The starting design is an antibody Fv that sits against a mostly helical face of its target, a cytoplasmic protein. The light chain's CDR-L1 loop makes most of the contacts, with the heavy chain's CDR-H3 alongside.

Target: MHVISRAPFDAATNQFPNQAVALADLYRVIKREMYATPEDMKKRFPSLDRMKYREKWWVIDIGGGHLRVMFFADFERGKIFIKHITSHAEYDRLTEYYRRNKE

Starting design: VH: QVQLVQSGAEVKETGESLNISCKVSGNTFDNSWISWVRQMPGNGLEWMGRINPSNSVTNYRPSFQGHVTISADKSTSTAYLQWRSLKASDTAMYYCARNKGVSDGSSNIFNILGIWGQGTMVTVSS VL: EIVMTQSPLTLPVTPGAPASISCRSSQSVLYQELLNVVDWYLQKPGQSPQLLIYLPKIKASGVPDRFSGSGSGTDFTLKISRVEAEDVGVYYCMQSREDGDFGQGTRLEIK

Computed backbone of the complex, before any changes:
């Protein structure tokens, strides 16, 4: 998939250094692999789920569940844009924010 | 709160055996690799090798392979560096260090040396 | 074996002035197209080495904000924005991706 920016990975590595390897492994996998459908991506990432309050947004768990990665994906064009890489607690706060501030 | 306490200075002759120790205080001996680093007099640092205390797997820098033995004892939370036959060129300061965890999987544990022991001076007279 | 080359080897600095130390690797230290696995250590006189910076931008716990690390490709830099007397010692870069290779060291001195 075309990962639009590496900047979210660099920031997350600085914020969560104990997950630096998990972040790097994710970056390489999504950069080098193509997913034609969400079902194809779910085979690679069983934790893949839809975001309830934003169209074409998805979430996966990495680092043994320590991090949640929220991203926009266009499977037809093969593009991924990382929106947030967060802890569980911050994910709950962001989910509540998006619930209150629907687009 | 994690401390690495090394055994005292050693004065030896060539051909003697030696075992120096690195005791890890606290509850985390099993959770991280322990590395050994040599500093020859007036010189820089050299990474020698490491051990995973949970399974006793070791990795050595090739230049130290076969010259030293790295081991660990979980019951005493202690890592060891051993020589069967010392050489004058083994005269150096030896540090143990605890690898910093940046991985949560089986692959690619980097040798980032987060916490260091106080060092053990080994002097080998010829 | 990866050769890590530091420059300069001796760095005299006026107190309060900035300092910059270069480290170059003989080959790539890149992990998964994202992480350059280069770390920086300080050995103060009579002390054990201590981790300052790793991966090559992350400050270790308790390291002052005046220290920063940067780099890409094979070129890495440690910067001290304002040198203090307590910063005296020998600075080592290290590639730690696979085994470990230290640079030859840079001795920081107050003039």
């Amino acid at each position: 998939m075309h990962v639009i920016s590496r900047a979210p990975f660099d920031a997350a590595t600085n914020q969560f250094p104990n997950q630096a390897v998990a972040l790097a492994d994710l970056y390489r996998v999504i950069k080098r692999e193509m997913y034609a459908t969400p079902e194809d991506m779910k085979k690679r990432f069983p934790s893949l789920d839809r975001m309830k309050y934003r169209e074409k947004w998805w979430v996966i768990d990495i680092g043994g569940g320590h991090l949640r990665v929220m991203f926009f994906a266009d499977f037809e064009r093969g593009k991924i844009f990382i929106k947030h890489i967060t802890s569980h607690a911050e994910y709950d706060r962001l989910t509540e924010y998006y619930r209150r501030n629907k687009e | 709160q994690v401390q690495l306490v090394q055994s005292g200075a050693e004065v030896k002759e060539t051909g003697e055996s030696l075992n120096i120790s690195c005791k890890v205080s606290g509850n985390t001996f099993d959770n991280s690799w322990i590395s050994w680093v040599r500093q020859m007099p007036g010189n820089g640092l050299e990474w020698m090798g490491r051990i995973n205390p949970s399974n006793s797997v070791t990795n050595y820098r090739p230049s130290f392979q076969g010259h030293v033995t790295i081991s660990a004892d979980k019951s005493t939370s202690t890592a060891y560096l051993q020589w069967r036959s010392l050489k004058a060129s083994d005269t150096a300061m030896y540090y143990c260090a605890r690898n910093k965890g940046v991985s949560d999987g089986s692959s690619n544990i980097f040798n980032i040396l987060g916490i260091w022991g106080q060092g053990t001076m080994v002097t080998v007279s010829s | 074996e990866i050769v890590m080359t530091q420059s300069p080897l001796t760095l005299p600095v006026t107190p309060g002035a900035p300092a910059s130390i270069s480290c170059r690797s003989s080959q790539s230290v890149l992990y998964q197209e994202l992480l350059n696995v280069v770390d920086w250590y300080l050995q103060k006189p009579g002390q054990s080495p201590q981790l300052l910076i790793y991966l090559p931008k992350i400050k270790a716990s308790g390291v002052p904000d005046r220290f920063s690390g940067s780099g890409s490709g094979t070129d890495f830099t440690l910067k001290i924005s304002r040198v203090e007397a307590e910063d005296v010692g020998v600075y080592y870069c290290m590639q730690s991706r696979e085994d470990g290779d230290f640079g030859q060291g840079t001795r920081l001195e107050i003039k």

Binder residues carry H: or L: and are numbered sequentially along each chain; target residues have no prefix. L:Y31 and L:Q32 hydrogen-bond to D25, L:E33 pairs with K31 and R32, and L:L34 nestles against F9, A24 and Y27. CDR-H3 meets V21, while L:Y54 rests on P17.

Every structure and effect here is computed rather than measured, resting on how a model rates the interface it predicts. Each trial mutates the best design so far, called the parent.

## Trial 1: L:Y31R

L:Y31 lies against V21, A24 and D25 and hydrogen-bonds to the last. Arginine here is predicted to be very harmful, and the model can no longer place the binder with confidence. A charge that complements D25 apparently cannot replace the ring's fit.

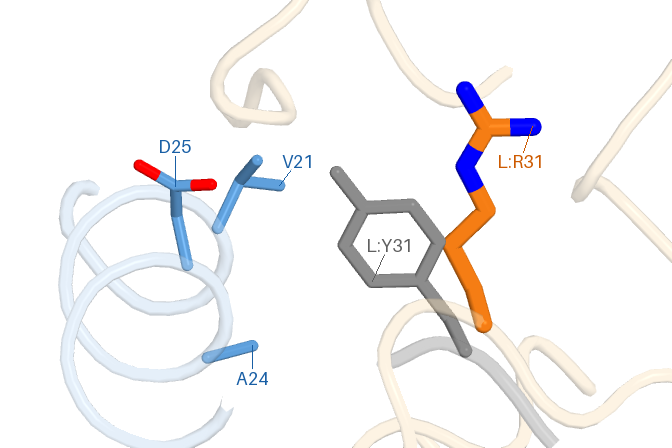
L:Y31R, with the old side chain in gray, the new one in orange, and target residues V21, A24 and D25 in blue. Each close-up shows one of several predicted models, with close polar atoms joined by dashes; only those that persist from model to model count as bonds in the text.

## Trial 2: L:R97F

L:R97, in CDR-L3, has no lasting contact with the target. Changing it to phenylalanine is predicted to be harmless, but no improvement. The ring finds no partner either, and the parent stays.

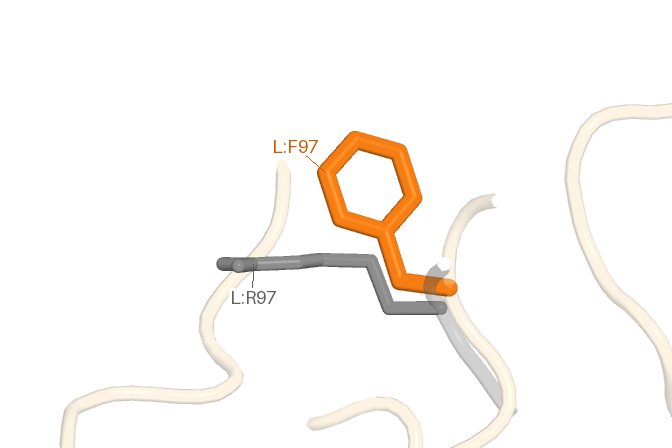
L:R97F, with no target residue near enough to show.

## Trial 3: H:N108L

Leucine replaces H:N108, a CDR-H3 residue with no consistent hold on the target. By the model, the variant is far less likely to bind. No reliable pose emerges, so contacts offer no explanation; perhaps the asparagine supports the loop's shape.

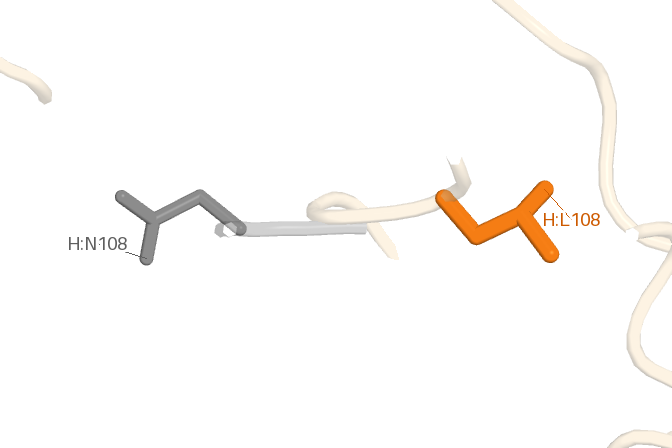
H:N108L overlaid on the parent's pose, with no target residue in range.

## Trial 4: L:L34T

L:L34 touches R6, F9, A24 and Y27, and its backbone hydrogen-bonds to R6. Threonine is predicted to be harmful. It keeps only the packing against R6 and Y27, probably because it is too short and polar for this hydrophobic patch.

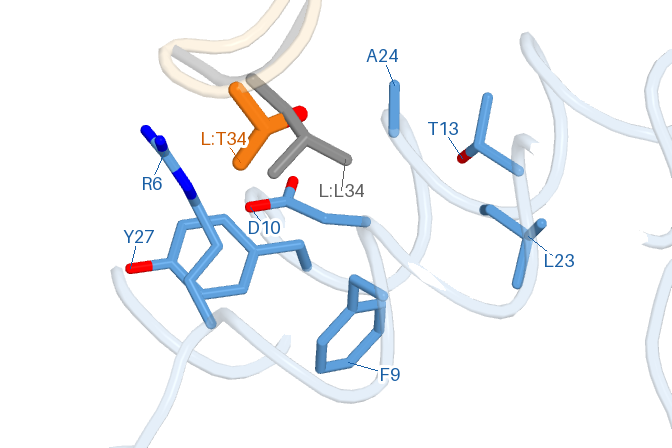
L:L34T among target residues including R6, F9, A24 and Y27.

## Trial 5: H:F29S + L:Q32R

H:F29 makes no stable target contact, while L:Q32 lies against A24 and R28 and hydrogen-bonds to D25 and R28. Together the mutations are predicted to be helpful, and both enter the parent.

L:R32 keeps the packing and forms a salt bridge with D25, although it brings positive charge close to R28. H:S29 makes no regular contact. The bridge is a plausible source of the gain, but neither mutation is tested alone.

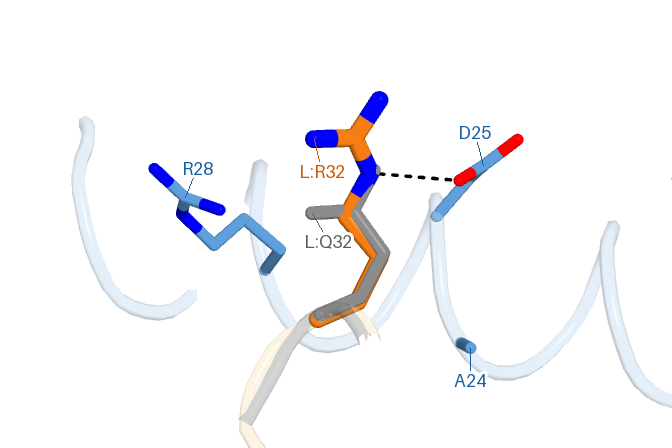
L:Q32R beside target residues A24, D25 and R28.

## Trial 6: L:P56A

L:P56 sits in CDR-L2 without engaging the target. With alanine there, the model finds the design more likely to bind, and the mutation is kept. Alanine makes no contact itself, but its neighbour L:K57 gains a salt bridge with D10. Removing proline's backbone constraint may let the lysine reach.

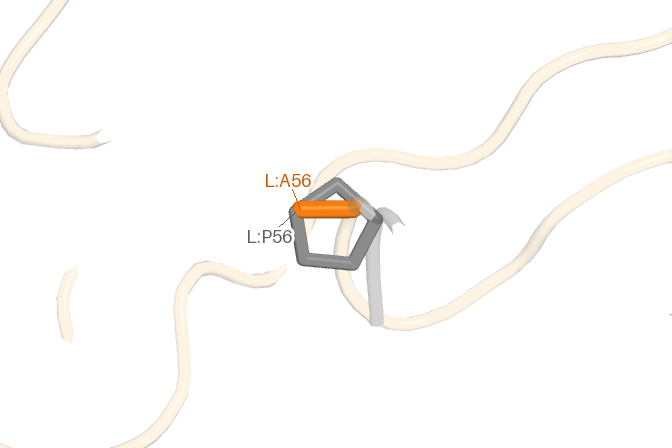
L:P56A, with no target residue close enough to draw.

## Trial 7: H:K100R

H:K100, in CDR-H3, has no regular partner on the target. Arginine is predicted to be helpful and joins the parent. It hydrogen-bonds to N18, plausibly thanks to its longer reach and extra donor groups. Elsewhere, L:E33 gains packing and a salt bridge with R28, while L:I58 loses touch with P17.

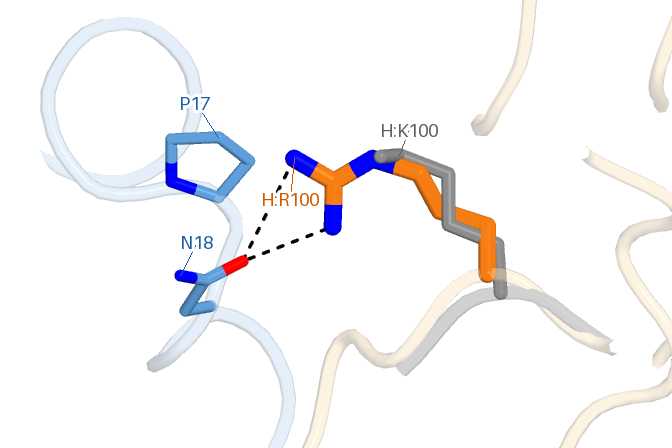
H:K100R near target residues P17 and N18.

## Trial 8: H:G101N

H:G101 only grazes P17 and N18. Asparagine leaves the design about as likely to bind, by the model, and is not kept. It merely brushes N18, apparently adding nothing useful.

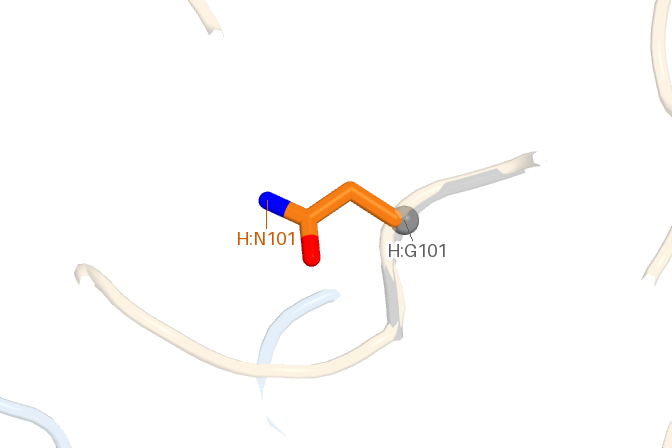
H:G101N, shown without target residues.

## Trial 9: L:E98R

This mutation reverses the charge of L:E98, a CDR-L3 residue with no settled target contact. The predicted effect is neutral, so the parent stands. Arginine also stays unengaged, although the backbone of L:E33 picks up a hydrogen bond to R6.

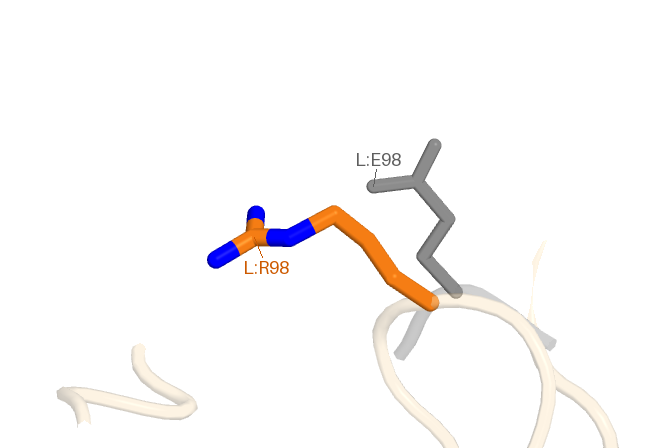
L:E98R, with the target too distant to appear.

## Trial 10: L:Y54R

The framework residue L:Y54 rests against P17. Swapping it for arginine makes binding far less likely, by the model. Arginine only skims P17 and N18. H:V102 also loses its backbone hydrogen bonds with A20 and V21, and H:I109 comes off V21. Aromatic rings stack well on proline, and this one may help seat CDR-H3 too.

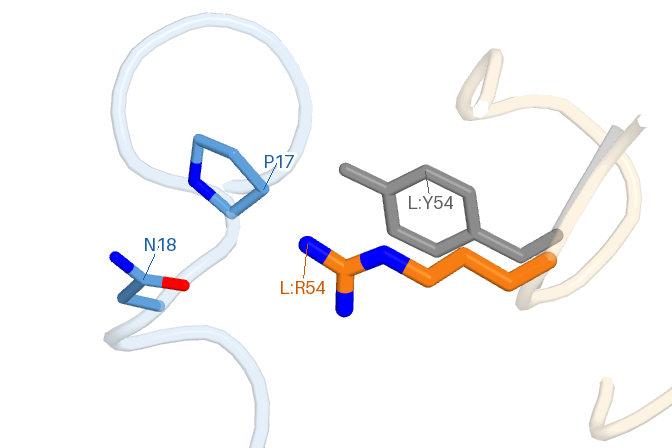
L:Y54R facing target residues P17 and N18.

## Trial 11: H:I109Y + L:L34M

In the parent, H:I109 touches V21, and L:L34 contacts F9, A24 and Y27 while bonding to R6 through its backbone. The pair of mutations is predicted to be harmful.

Tyrosine still meets V21, and methionine adds packing against R6 and L23. L:E33 gains a backbone bond to R6 but leaves Y27. The new side chains may fit less comfortably despite the added contacts, though the loss cannot be assigned to either.

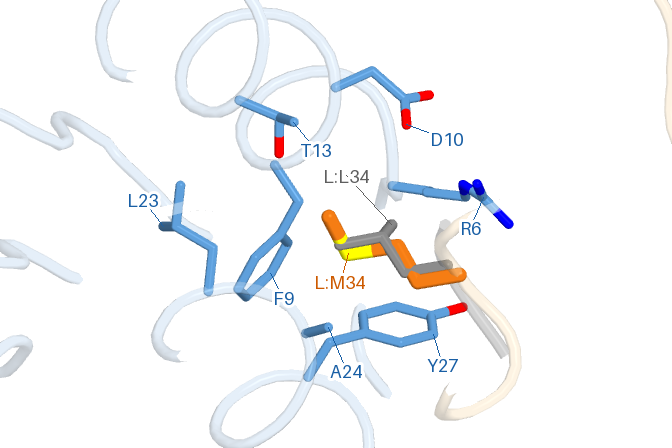
L:L34M with target residues including R6, F9, L23, A24 and Y27.

## Trial 12: L:R32I

L:R32 bridges to D25 and lies along A24 and R28. The model predicts isoleucine to be very harmful. It preserves that packing but cannot pair with D25, which suggests the polar link matters. Other contacts shift too: L:L35 gains V21, but H:S103 loses its backbone bond with N18, H:F110 leaves V21, and L:Y31 leaves A24.

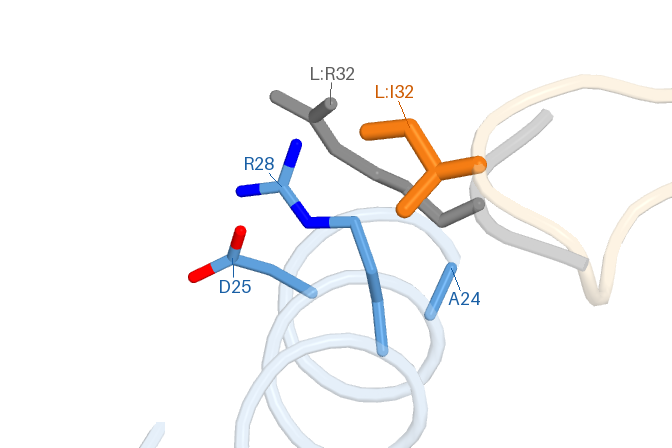
L:R32I next to target residues A24, D25 and R28.

## Trial 13: H:G101P + L:L34Y

H:G101 lightly touches P17 and N18, and L:L34 occupies the patch formed by F9, A24 and Y27. With both mutations, the design is less likely to bind, by the model.

Proline stays marginal. Tyrosine covers the patch and hydrogen-bonds to D10 and the backbone of F9, but the backbone bond to R6 disappears. L:E33 also loses Y27 and its salt bridges with R28 and K31. The larger ring may displace CDR-L1, though proline could contribute to the loss.

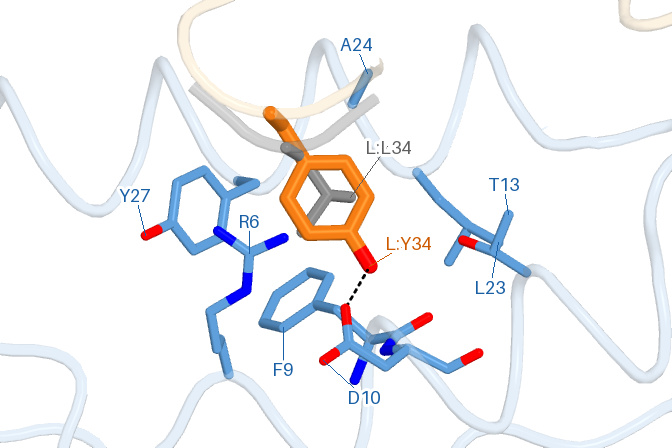
L:L34Y amid target residues including R6, F9, D10, A24 and Y27.

## Trial 14: L:R32P

Proline now replaces L:R32, the partner of D25 and neighbour of A24 and R28. This is predicted to be harmful. Proline only grazes A24, R28 and the target's R32. L:E33 loses its bridge to R28, while L:L34 gains contact with L23. As with isoleucine, the missing link to D25 is a likely cause.

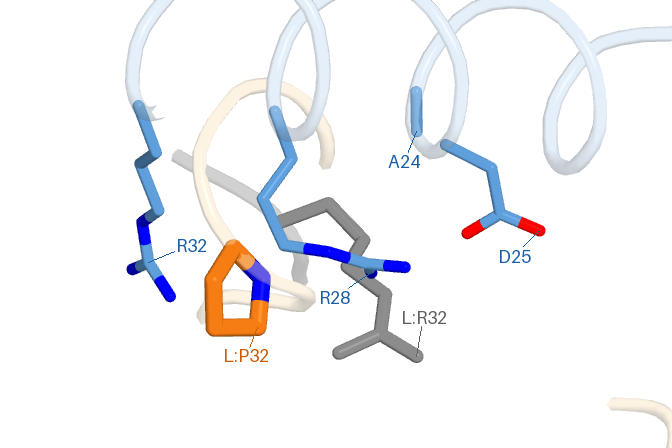
L:R32P with target residues A24, D25, R28 and R32.

## Trial 15: H:I109V + L:E33D

H:I109 contacts V21, while L:E33 lies against Y27 and R28 and forms salt bridges with R28, K31 and R32. Shortening both is predicted to be harmless, without displacing the parent.

Valine still reaches V21. Aspartate keeps Y27 and adds a backbone bond to R6 but forms no salt bridges, and L:L35 picks up T13. Those bridges may be dispensable, or the new contacts may compensate.

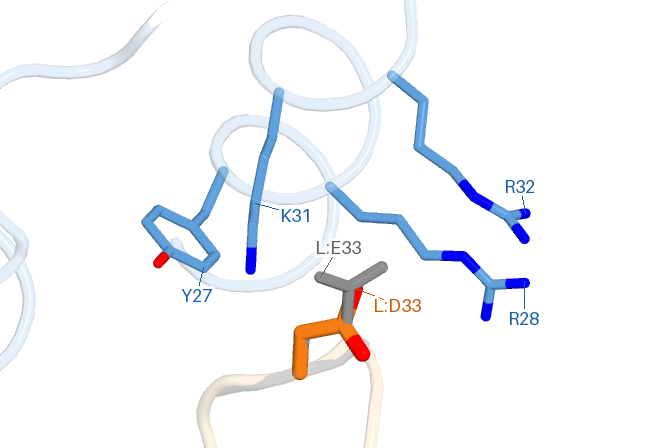
L:E33D near target residues Y27, R28, K31 and R32.

## Trial 16: H:S107R + H:I109V

Within CDR-H3, H:S107 has no persistent target contact and H:I109 leans on V21. By the model, the double mutant is about as likely to bind as the parent, which stays. Neither new side chain holds the target, and L:E33 trades packing against R28 for a backbone bond to R6. The contact from H:I109 seems to be optional.

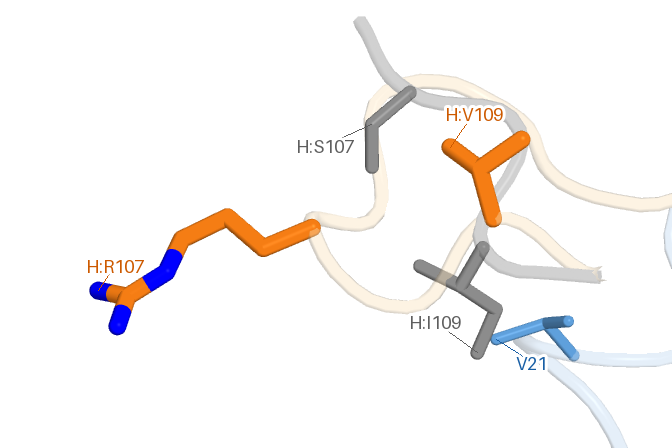
H:S107R + H:I109V with target residue V21.

## Trial 17: L:E33D

L:E33, which touches Y27 and pairs with R28, K31 and R32, is now shortened alone. The mutation is predicted to be harmless but brings no gain, and is not kept. Aspartate retains Y27 and the bridges to R28 and R32, suggesting that either acid suits this basic patch.

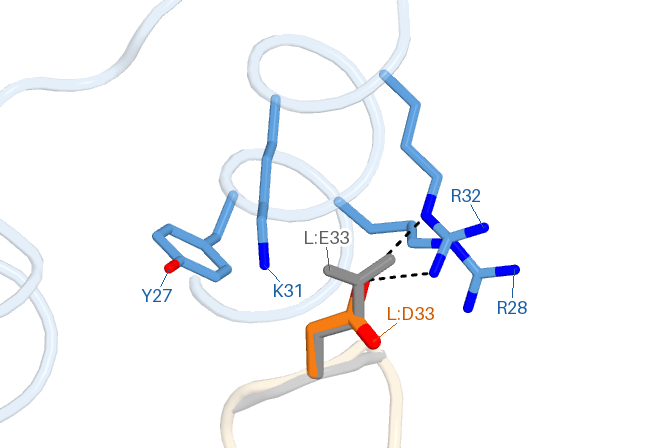
L:E33D alongside target residues Y27, R28, K31 and R32.

## The final design

The best design is the parent established in trial 7, carrying H:F29S + H:K100R + L:Q32R + L:P56A. By the model, it is far more likely to bind than the start, and its interface is predicted with confidence.

Final design: VH: QVQLVQSGAEVKETGESLNISCKVSGNTSDNSWISWVRQMPGNGLEWMGRINPSNSVTNYRPSFQGHVTISADKSTSTAYLQWRSLKASDTAMYYCARNRGVSDGSSNIFNILGIWGQGTMVTVSS VL: EIVMTQSPLTLPVTPGAPASISCRSSQSVLYRELLNVVDWYLQKPGQSPQLLIYLAKIKASGVPDRFSGSGSGTDFTLKISRVEAEDVGVYYCMQSREDGDFGQGTRLEIK

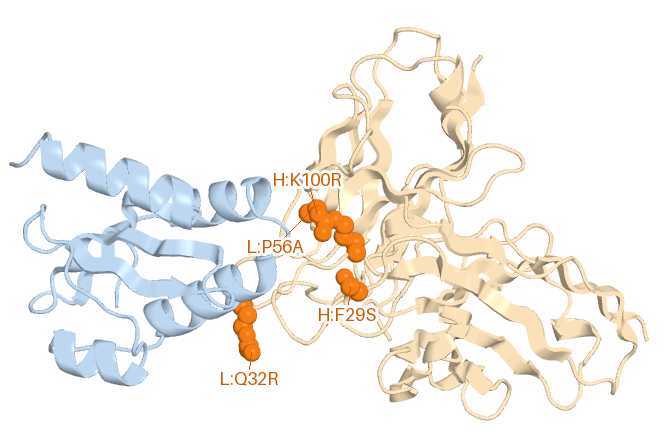
The final complex, with the target in pale blue, the binder in pale orange and the mutated side chains as orange spheres.

## What this target wants

The predictions favor a CDR-L1 that fits closely along the helix bearing A24 and D25. That means tyrosine at L:31, arginine at L:32 to pair with D25, either acid at L:33, and leucine at L:34 against F9, A24 and Y27.

Around that core, they favor tyrosine at L:54 on P17, arginine at H:100 reaching N18, and alanine at L:56 beside the salt bridge from L:K57 to D10. CDR-H3 completes the modelled interface with backbone hydrogen bonds to N18, A20 and V21 and hydrophobic packing around V21.

The predictions argue against arginine in place of either tyrosine, nonpolar residues at L:32, threonine at L:34, and leucine at H:108, even though that position makes no direct contact. Methionine and tyrosine at L:34 also look unpromising, though each is tested only with a second mutation. The changes tried in CDR-L3 offer no predicted gain.